The target is a YdhR family protein from Paraburkholderia saeva, possibly a single domain of it: MIGVFVTFRYGDNFDERAVRKIAETARGKFEVMPGLRSKAFTFNSGKREATNFYVWESEDAAKAFFIDELLDRVTGLYGVRPDVEFVQIAALVENAPQSHRPRVSPSARRTGASPCPRPARMRRGRRPGRPAETGIAARAVTWRGHTTGLC
The starting design is a nanobody, numbered straight along its chain: QVQLVESGGGLVQAGGSLRLSCAASGRTSSILYSAWFRQAPGKEREFVAAVYRTGGTLYADSVKGRFTISRDNAKNTVFLQMNSLKPEDTAVYYCAAMAFDDDSPDSIFAEYWGQGTQVTVSS

Co-folded model of the target and the binder:
């Protein structure tokens, strides 16, 4: 595992709404990105900066992504050249089971859905396969193609 | 921009092998990575393997040691060699690519997907 800090120092060109919009627009592309374990889009209005933190599964994947052509393109799009810093990760702690966070599982990717299903309608309408994949599917579905833009 | 066409799917017995191909055409020099995903009936699409422009590869844990992704740059084709196939590998396999997007001022990347190819592993 390797970490990457990517800092955009906007200075006088800092616009918090624009930075938030970039993050919202870009989220979907990173949800399917092979080798990316997590990404945080962050900003600090006092410093007039945006700093994104990546956790990559491998150094090869991270270095394959952060090539000069990428940096040139983000510079053209955002008006500032980011500083890119690779860091070794001594430890990573993730408190994954938080029921109020949008945990994207195959069946549960509906944030804001009521936890109160209408009971009678769900009685016997389906043969929910009794999948024995409870242990096997938990690790294999990290890269779900549930974004609506696929195909 | 980029068009992807999968081939090589079919029916195979458990323990057998299959080789999938993904031919890319169009602006293939803009491809940053190519990947295989799969979707079994009633399940969400899941990642299988990827190869980056730089040659780096990544595999899902469920296929490590059985599947090998490779690329022929002269033919703009990505392959997935699938060995020791299991019934659980039965799915539609999709080729995908992420490429730099020169045509949209609001985006650095565009995603491209093939039509999918069926792989069925009988017990």
């Amino acid at each position: 595992m390797i970490g990457v800090f990517v800092t955009f120092r906007y200075g006088d060109n800092f616009d918090e709404r624009a930075v938030r919009k970039i993050a919202e627009t870009a989220r979907g592309k990173f949800e399917v990105m092979p080798g990316l374990r997590s990404k945080a889009f962050t900003f600090n209005s006092g410093k007039r900066e945006a700093t994104n933190f990546y956790v990559w599964e491998s150094e090869d994947a991270a270095k394959a992504f952060f090539i000069d052509e990428l940096l040139d393109r983000v510079t053209g799009l955002y008006g500032v050249r980011p500083d890119v810093e690779f860091v070794q990760i001594a430890a990573l702690v993730e408190n994954a089971p938080q029921s109020h966070r949008p945990r994207v599982s195959p069946s549960a990717r509906r944030t804001g859905a009521s936890p109160c299903p209408r009971p009678a309608r769900m009685r016997r309408g389906r043969r929910p396969g009794r999948p024995a994949e409870t242990g096997i599917a938990a690790r294999a579905v990290t890269w779900r193609g549930h974004t609506t833009g696929l195909c | 921009q980029v068009q992807l066409v999968e081939s090589g799917g079919g029916l195979v017995q458990a323990g057998g092998s299959l080789r999938l191909s993904c031919a890319a055409s169009g602006r293939t020099s803009s491809i940053l990575y190519s990947a295989w995903f799969r979707q079994a009936p009633g399940k969400e699409r899941e990642f299988v393997a990827a190869v980056y422009r730089t040659g780096g590869t990544l595999y899902a844990d469920s296929v490590k040691g059985r599947f090998t992704i490779s690329r022929d740059n002269a033919k703009n084709t990505v392959f997935l060699q699938m060995n020791s196939l299991k019934p659980e590998d039965t799915a539609v396999y999709y080729c995908a690519a992420m490429a730099f997007d020169d045509d949209s001022p609001d985006s650095i990347f565009a995603e491209y997907w093939g039509q999918g190819t069926q792989v069925t592993v009988s017990s």
Every structure and every verdict on binding below comes from a model's estimate of the interface, not from a measurement.

The first mutant carries A50→Y/I108→W. In the working design, A50 in CDR2 sits against the target's P34, while I108 in CDR3 packs against the target's R73, V74 and L77. Computed binding goes down, and the working design stays as it is. Y50 keeps P34 and adds G35, and W108 reaches F30, F65, L70, V74 and Y78, with a hydrogen bond to Y78. Yet the pose shifts, and the nanobody's F47 and L58 both lose P34. The added bulk probably costs more than its contacts return, though the pair can't say which mutation is to blame.

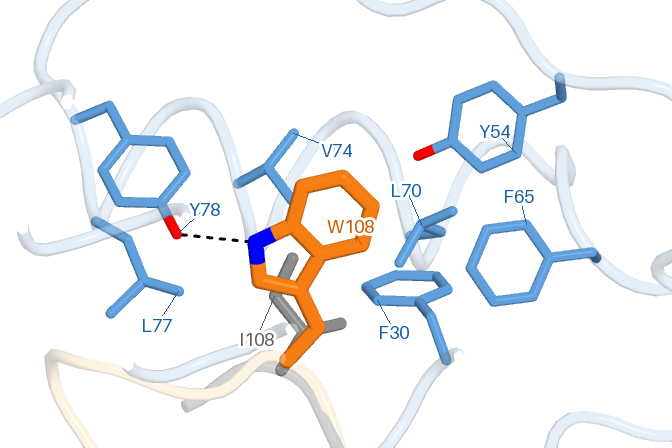
I108→W, with the old side chain in gray, the new one in orange and target residues including F30, F65, V74 and Y78 in blue. Each close-up shows one of several predicted models, with close polar atoms joined by dashes; the description keeps to bonds found in a majority of the models.

Next comes D106→E, also in CDR3, where D106 only just reaches the target's L77. Computed binding holds about level, so the mutation is not carried forward. E106 is equally marginal at L77, although the pose moves a little. Both side chains are acidic and differ mainly in length, which probably explains how little changes.

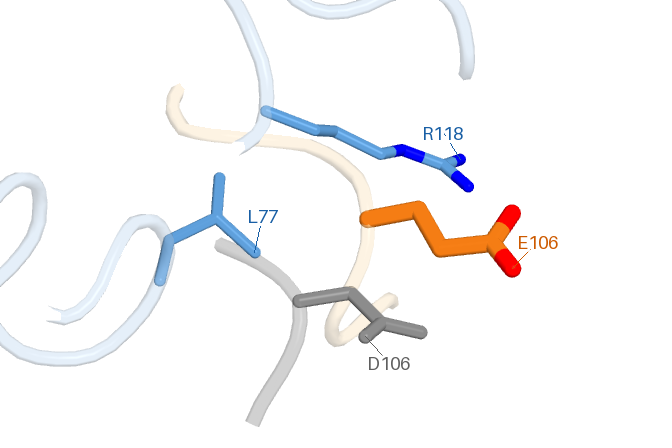
D106→E, shown near the target's L77 and R118.

The third mutant has T54→D in CDR2, where T54 lies against the target's A64. Again the prediction is roughly a tie, and the working design is kept. D54 still touches A64, while the nanobody's Y33 picks up the target's M33 and its M98 picks up K29. The new negative charge finds no charged partner in the model, which may be why it brings no benefit.

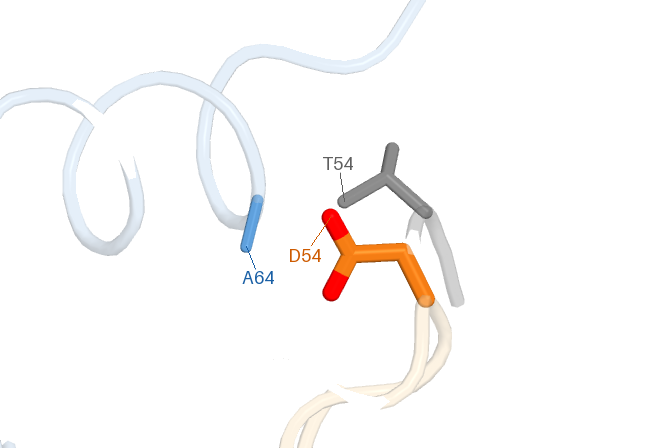
T54→D, beside the target's A64.

M98→G/S104→D alters two CDR3 positions with little to do at the interface: M98 is only marginally close to the target's K29, and S104 has no lasting contact. The result is a predicted gain, and both mutations enter the working design. Neither G98 nor D104 touches the target steadily. The changes lie elsewhere, in a shifted pose: L58 gains the target's A61, and F109 gains M33 but gives up L70. The contacts don't show how the two mutations bring this about, or which one matters.

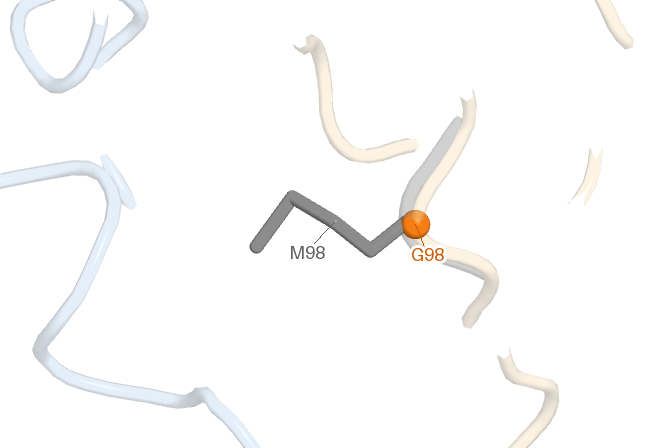
M98→G, with no target residue close enough to be drawn.

D102→M/S107→Y comes next. D102 in CDR3 forms a salt bridge with the target's R73, and nearby S107 lies at the edge of contact with K29. Computed binding falls sharply, and the mutant is dropped. The model no longer settles on a trustworthy pose, so new contacts can't be read. Methionine has no charge to offer R73, which probably contributes, but the part played by Y107 remains open.

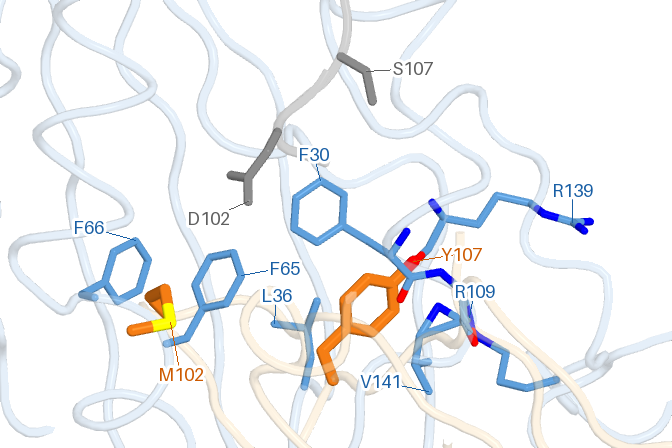
S107→Y and D102→M, set in the earlier design's pose near target residues including F30, F65 and R139.

Y52→I tests a CDR2 residue on its own. The side chain of Y52 hydrogen-bonds to the backbone of the target's P34, and its ring packs against P34, A61 and A64. The mutant suffers a large predicted loss and goes no further. I52 keeps A61 and gains D60, but P34 and A64 are gone, along with the hydrogen bond. Isoleucine has neither an aromatic ring nor a hydroxyl, so it likely can't do both of tyrosine's jobs.

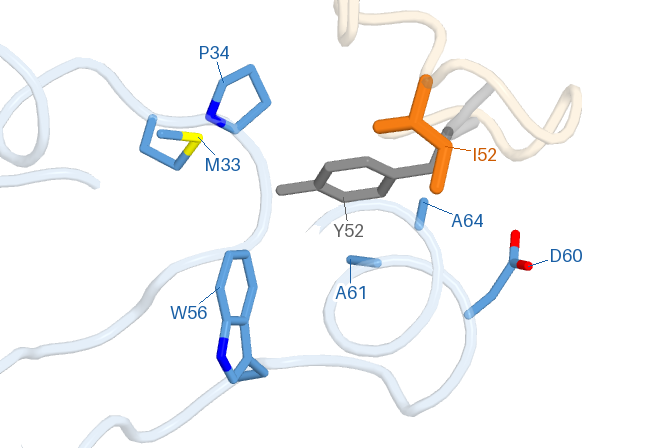
Y52→I, with the target's M33, P34, D60, A61 and A64.

In F100→Y/I108→Q, both mutations fall in CDR3. F100 covers the target's I67, E69, L70 and R73; I108 now rests on V74, L77 and Y78. Computed binding drops steeply, leaving the working design unchanged. The nanobody takes up a different pose in which Y100 loses I67 but hydrogen-bonds to the backbone of L70, and Q108 touches R73, V74, L77, G149 and L150. More contacts don't mean a better score here. Glutamine's polarity may suit the nonpolar V74 and L77 poorly, but the two mutations can't be separated.

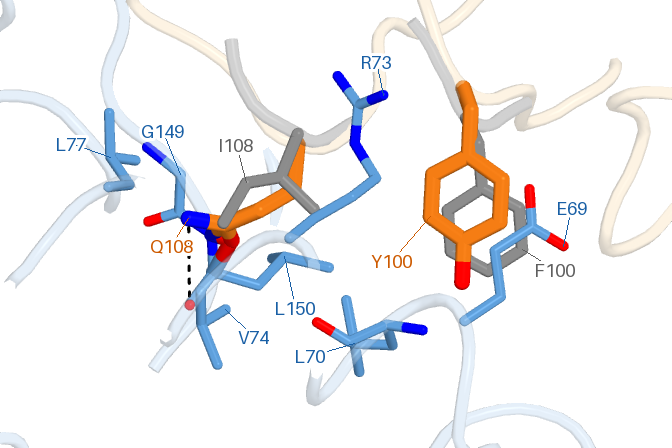
I108→Q and F100→Y, near target residues including L70, R73, V74 and L150.

L32→G/D106→Y joins a CDR1 change to one in CDR3. L32 packs against the target's F65, while D106 has no steady contact. The prediction is far worse, and neither mutation is kept. Y106 now meets L77, but G32 touches nothing, and the nanobody's A50 and L58 both lose P34. Glycine has no side chain with which to cover F65, a likely part of the loss, though Y106 may share in it.

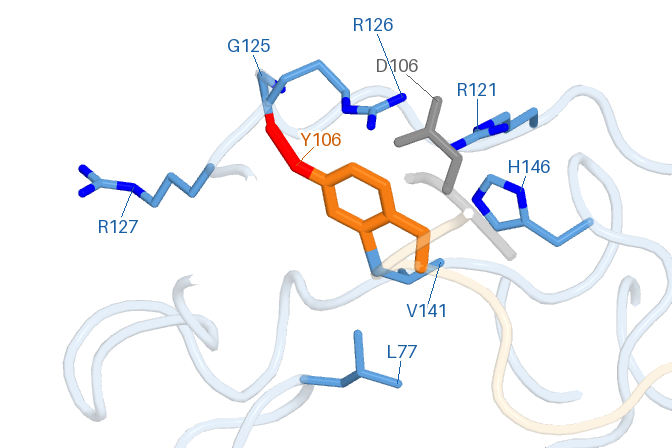
D106→Y, near target residues including L77, R121 and R126.

D104→G revisits a position changed earlier, replacing the aspartate with glycine. D104 has no steady contact with the target. Even so, computed binding collapses, and D104 stays. No reliable pose emerges, so the contacts can't explain the fall. Glycine removes both the charge and the side chain, and one or both may matter to the loop itself.

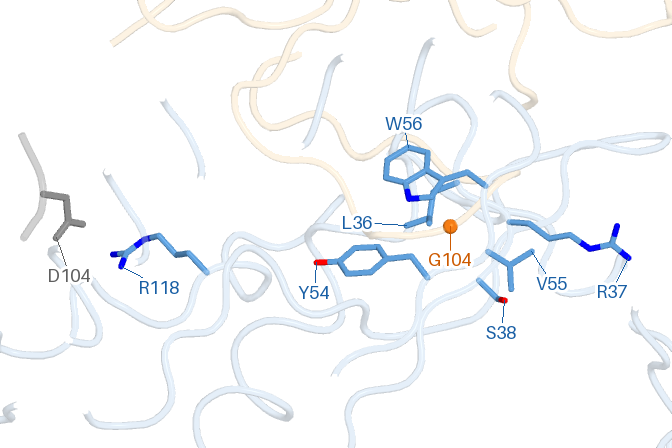
D104→G, set in the earlier design's pose near target residues including S38, Y54 and R118.

The next mutant pairs L32→F in CDR1 with I108→V in CDR3. L32 packs against the target's F65, and I108 against V74, L77 and Y78. Computed binding goes up, and both mutations join the working design. F32 holds F65 and adds M33; V108 touches L70, R73 and V74, and its backbone hydrogen-bonds to R73. There is a price, since R53 loses its salt bridge with the target's E69. The larger, aromatic F32 probably suits the nonpolar M33 and F65, but the gain belongs to the pair.

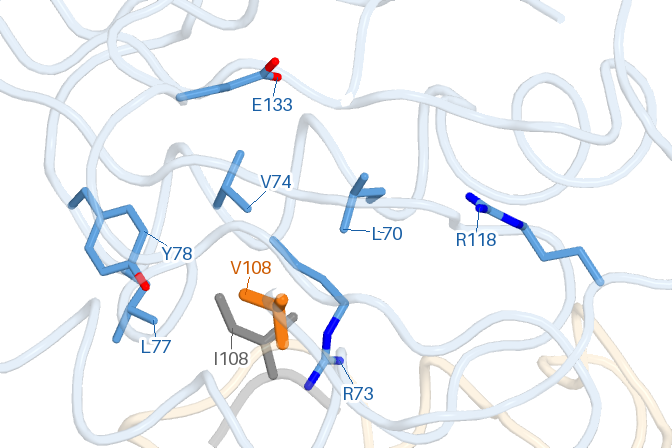
I108→V, near target residues including L70, R73, V74 and L77.

L58→V/D106→Y follows. In this pose L58, in CDR2, is only marginally near the target's G35 and E57, and D106 is just as marginal at L77. The outcome is close to even, so the working design stands. V58 packs against G35, and Y106 finds K21, I22 and T25, with a backbone hydrogen bond to Y78. These contacts come in a different pose, and whatever they add is probably offset elsewhere.

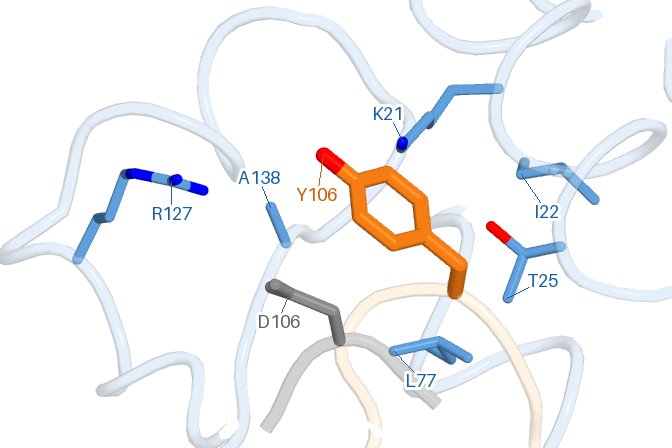
D106→Y, near target residues including K21, I22, T25 and L77.

R53→F swaps a charged CDR2 side chain for an aromatic one. R53 lies against the target's A64 and I67 here, and in the starting design it also pairs with E69. The mutant shows a large predicted loss and is set aside. F53 makes no steady contact, and the nanobody settles in a different pose. Phenylalanine can't offer a positive charge to the acidic E69, a plausible reason for the fall.

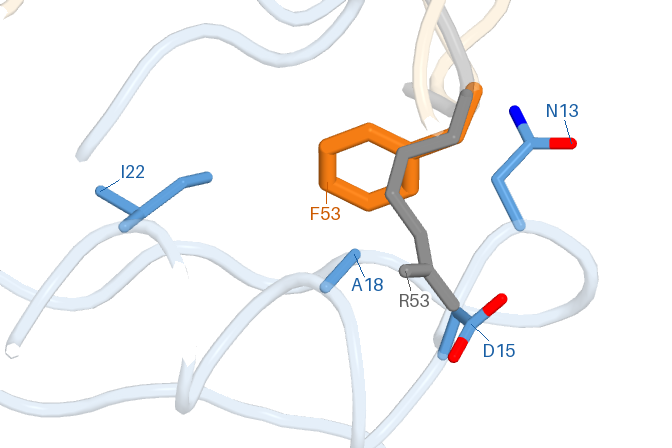
R53→F, near the target's N13, D15, A18 and I22.

G56→V gives a side chain to a CDR2 position that barely reaches the target's D60. Computed binding improves, and V56 is carried forward. It packs against D60 and A64. Around it, Y33 gains the target's M33, while Y52 exchanges D60 and A61 for A64 and F65. As the only mutation, V56 earns the credit, likely by putting a compact nonpolar group beside A64.

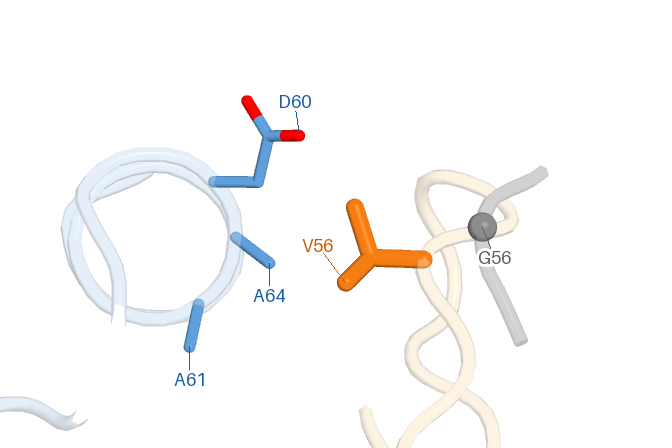
G56→V, with the target's D60, A61 and A64.

F32→A/F109→D removes two aromatic residues. F32 in CDR1 packs against the target's M33 and F65; F109 in CDR3 covers K29, F30, M33 and F65, and its backbone hydrogen-bonds to K29. Predicted binding falls a long way, and the working design remains. A32 touches nothing steadily, and D109 lies only at the fringe of K29, V141 and T148 in a different pose. Losing two nonpolar rings from a nonpolar patch probably hurts, in shares that can't be divided.

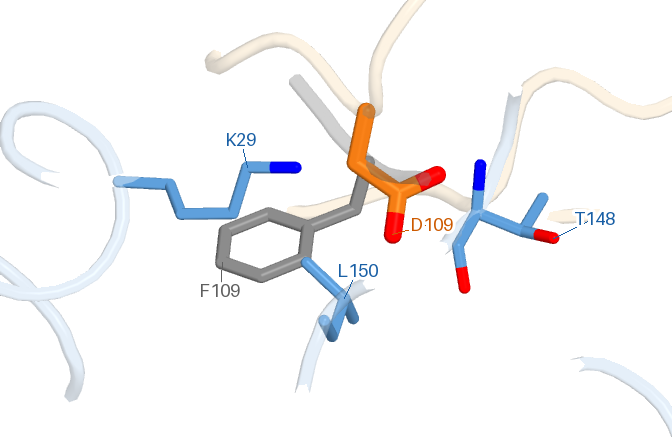
F109→D, near the target's K29, T148 and L150.

F100→P/V108→L returns to CDR3. F100 spans the target's I67, E69, L70 and R73, and V108 packs against R73, V74 and L77. The drop in computed binding is large, and both mutations are discarded. P100 keeps only R73. L108 holds its neighbors and adds L70, but the salt bridges from D102 to R73 and from E111 to K29 disappear. Proline is smaller than phenylalanine and lacks its aromatic ring, so it probably covers too little, though L108 may contribute.

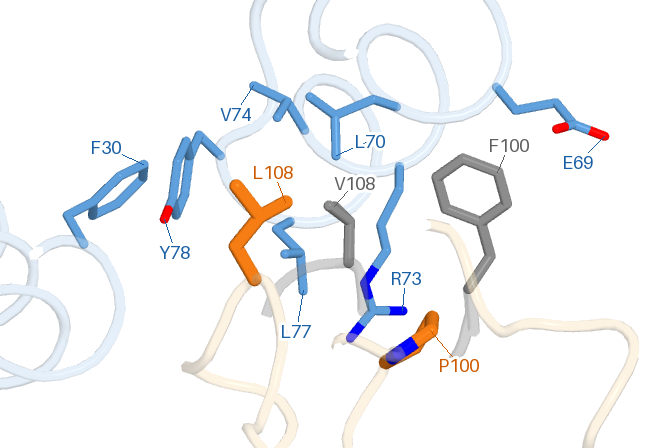
V108→L and F100→P, near target residues including E69, L70, R73 and L77.

L58→M/F100→Q puts one mutation in CDR2 and one in CDR3. L58 now packs against the target's P34 and A61, and F100 still spans I67, E69, L70 and R73. Computed binding goes down, and the working design keeps both original residues. M58 retains P34 but not A61, and Q100 is left at the margin of R73. S107 gains a hydrogen bond to K29, while E111 loses its salt bridge there. A polar glutamine likely replaces the broad phenylalanine poorly, but M58 could also play a part.

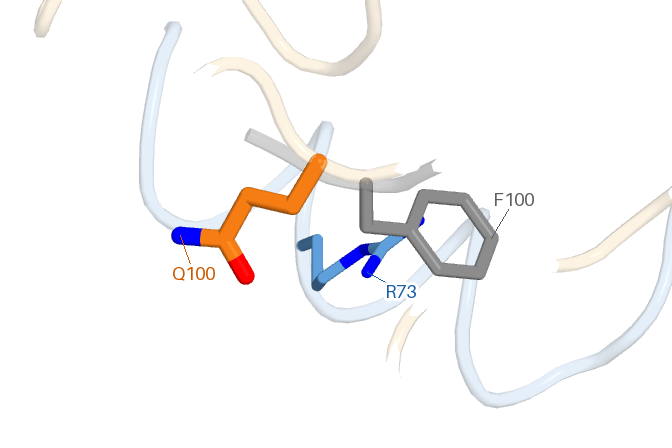
F100→Q, near the target's R73.

With all the mutants compared, the G56→V mutant is the overall best, and its predicted binding is far better than the starting design's. It carries L32→F, G56→V, M98→G, S104→D and I108→V: QVQLVESGGGLVQAGGSLRLSCAASGRTSSIFYSAWFRQAPGKEREFVAAVYRTGVTLYADSVKGRFTISRDNAKNTVFLQMNSLKPEDTAVYYCAAGAFDDDDPDSVFAEYWGQGTQVTVSS

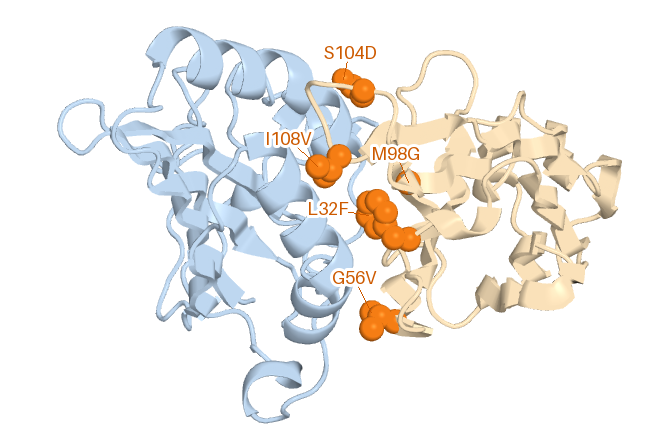
The whole final complex, with the target in pale blue, the binder in pale orange and the side chains that differ from the start as orange spheres.

The predictions favor a binder that covers a largely nonpolar patch on this target, from M33 and P34 across A61, A64 and F65 to L70, V74 and L77, while answering the charges at K29, E69 and R73. At position 52 they favor tyrosine, which offers both a ring and a hydrogen bond; isoleucine alone costs a great deal. Position 53 wants arginine rather than phenylalanine, and position 56 gains from valine.

Phenylalanine looks best at 32, 100 and 109, though every replacement there was tested alongside another mutation. The same doubt applies to 108, where compact valine sits in the best design and tryptophan, glutamine and leucine all appear in losing pairs. Aspartate at 102 is worth keeping for its salt bridge with R73, and aspartate at 104 matters more than its lack of contacts suggests, at least against glycine.

Positions 54 and 106 look more forgiving: T54→D and D106→E each change little. What the predictions advise against is trimming the aromatic residues, placing polar groups over the nonpolar patch, or judging a mutation by its new contacts alone.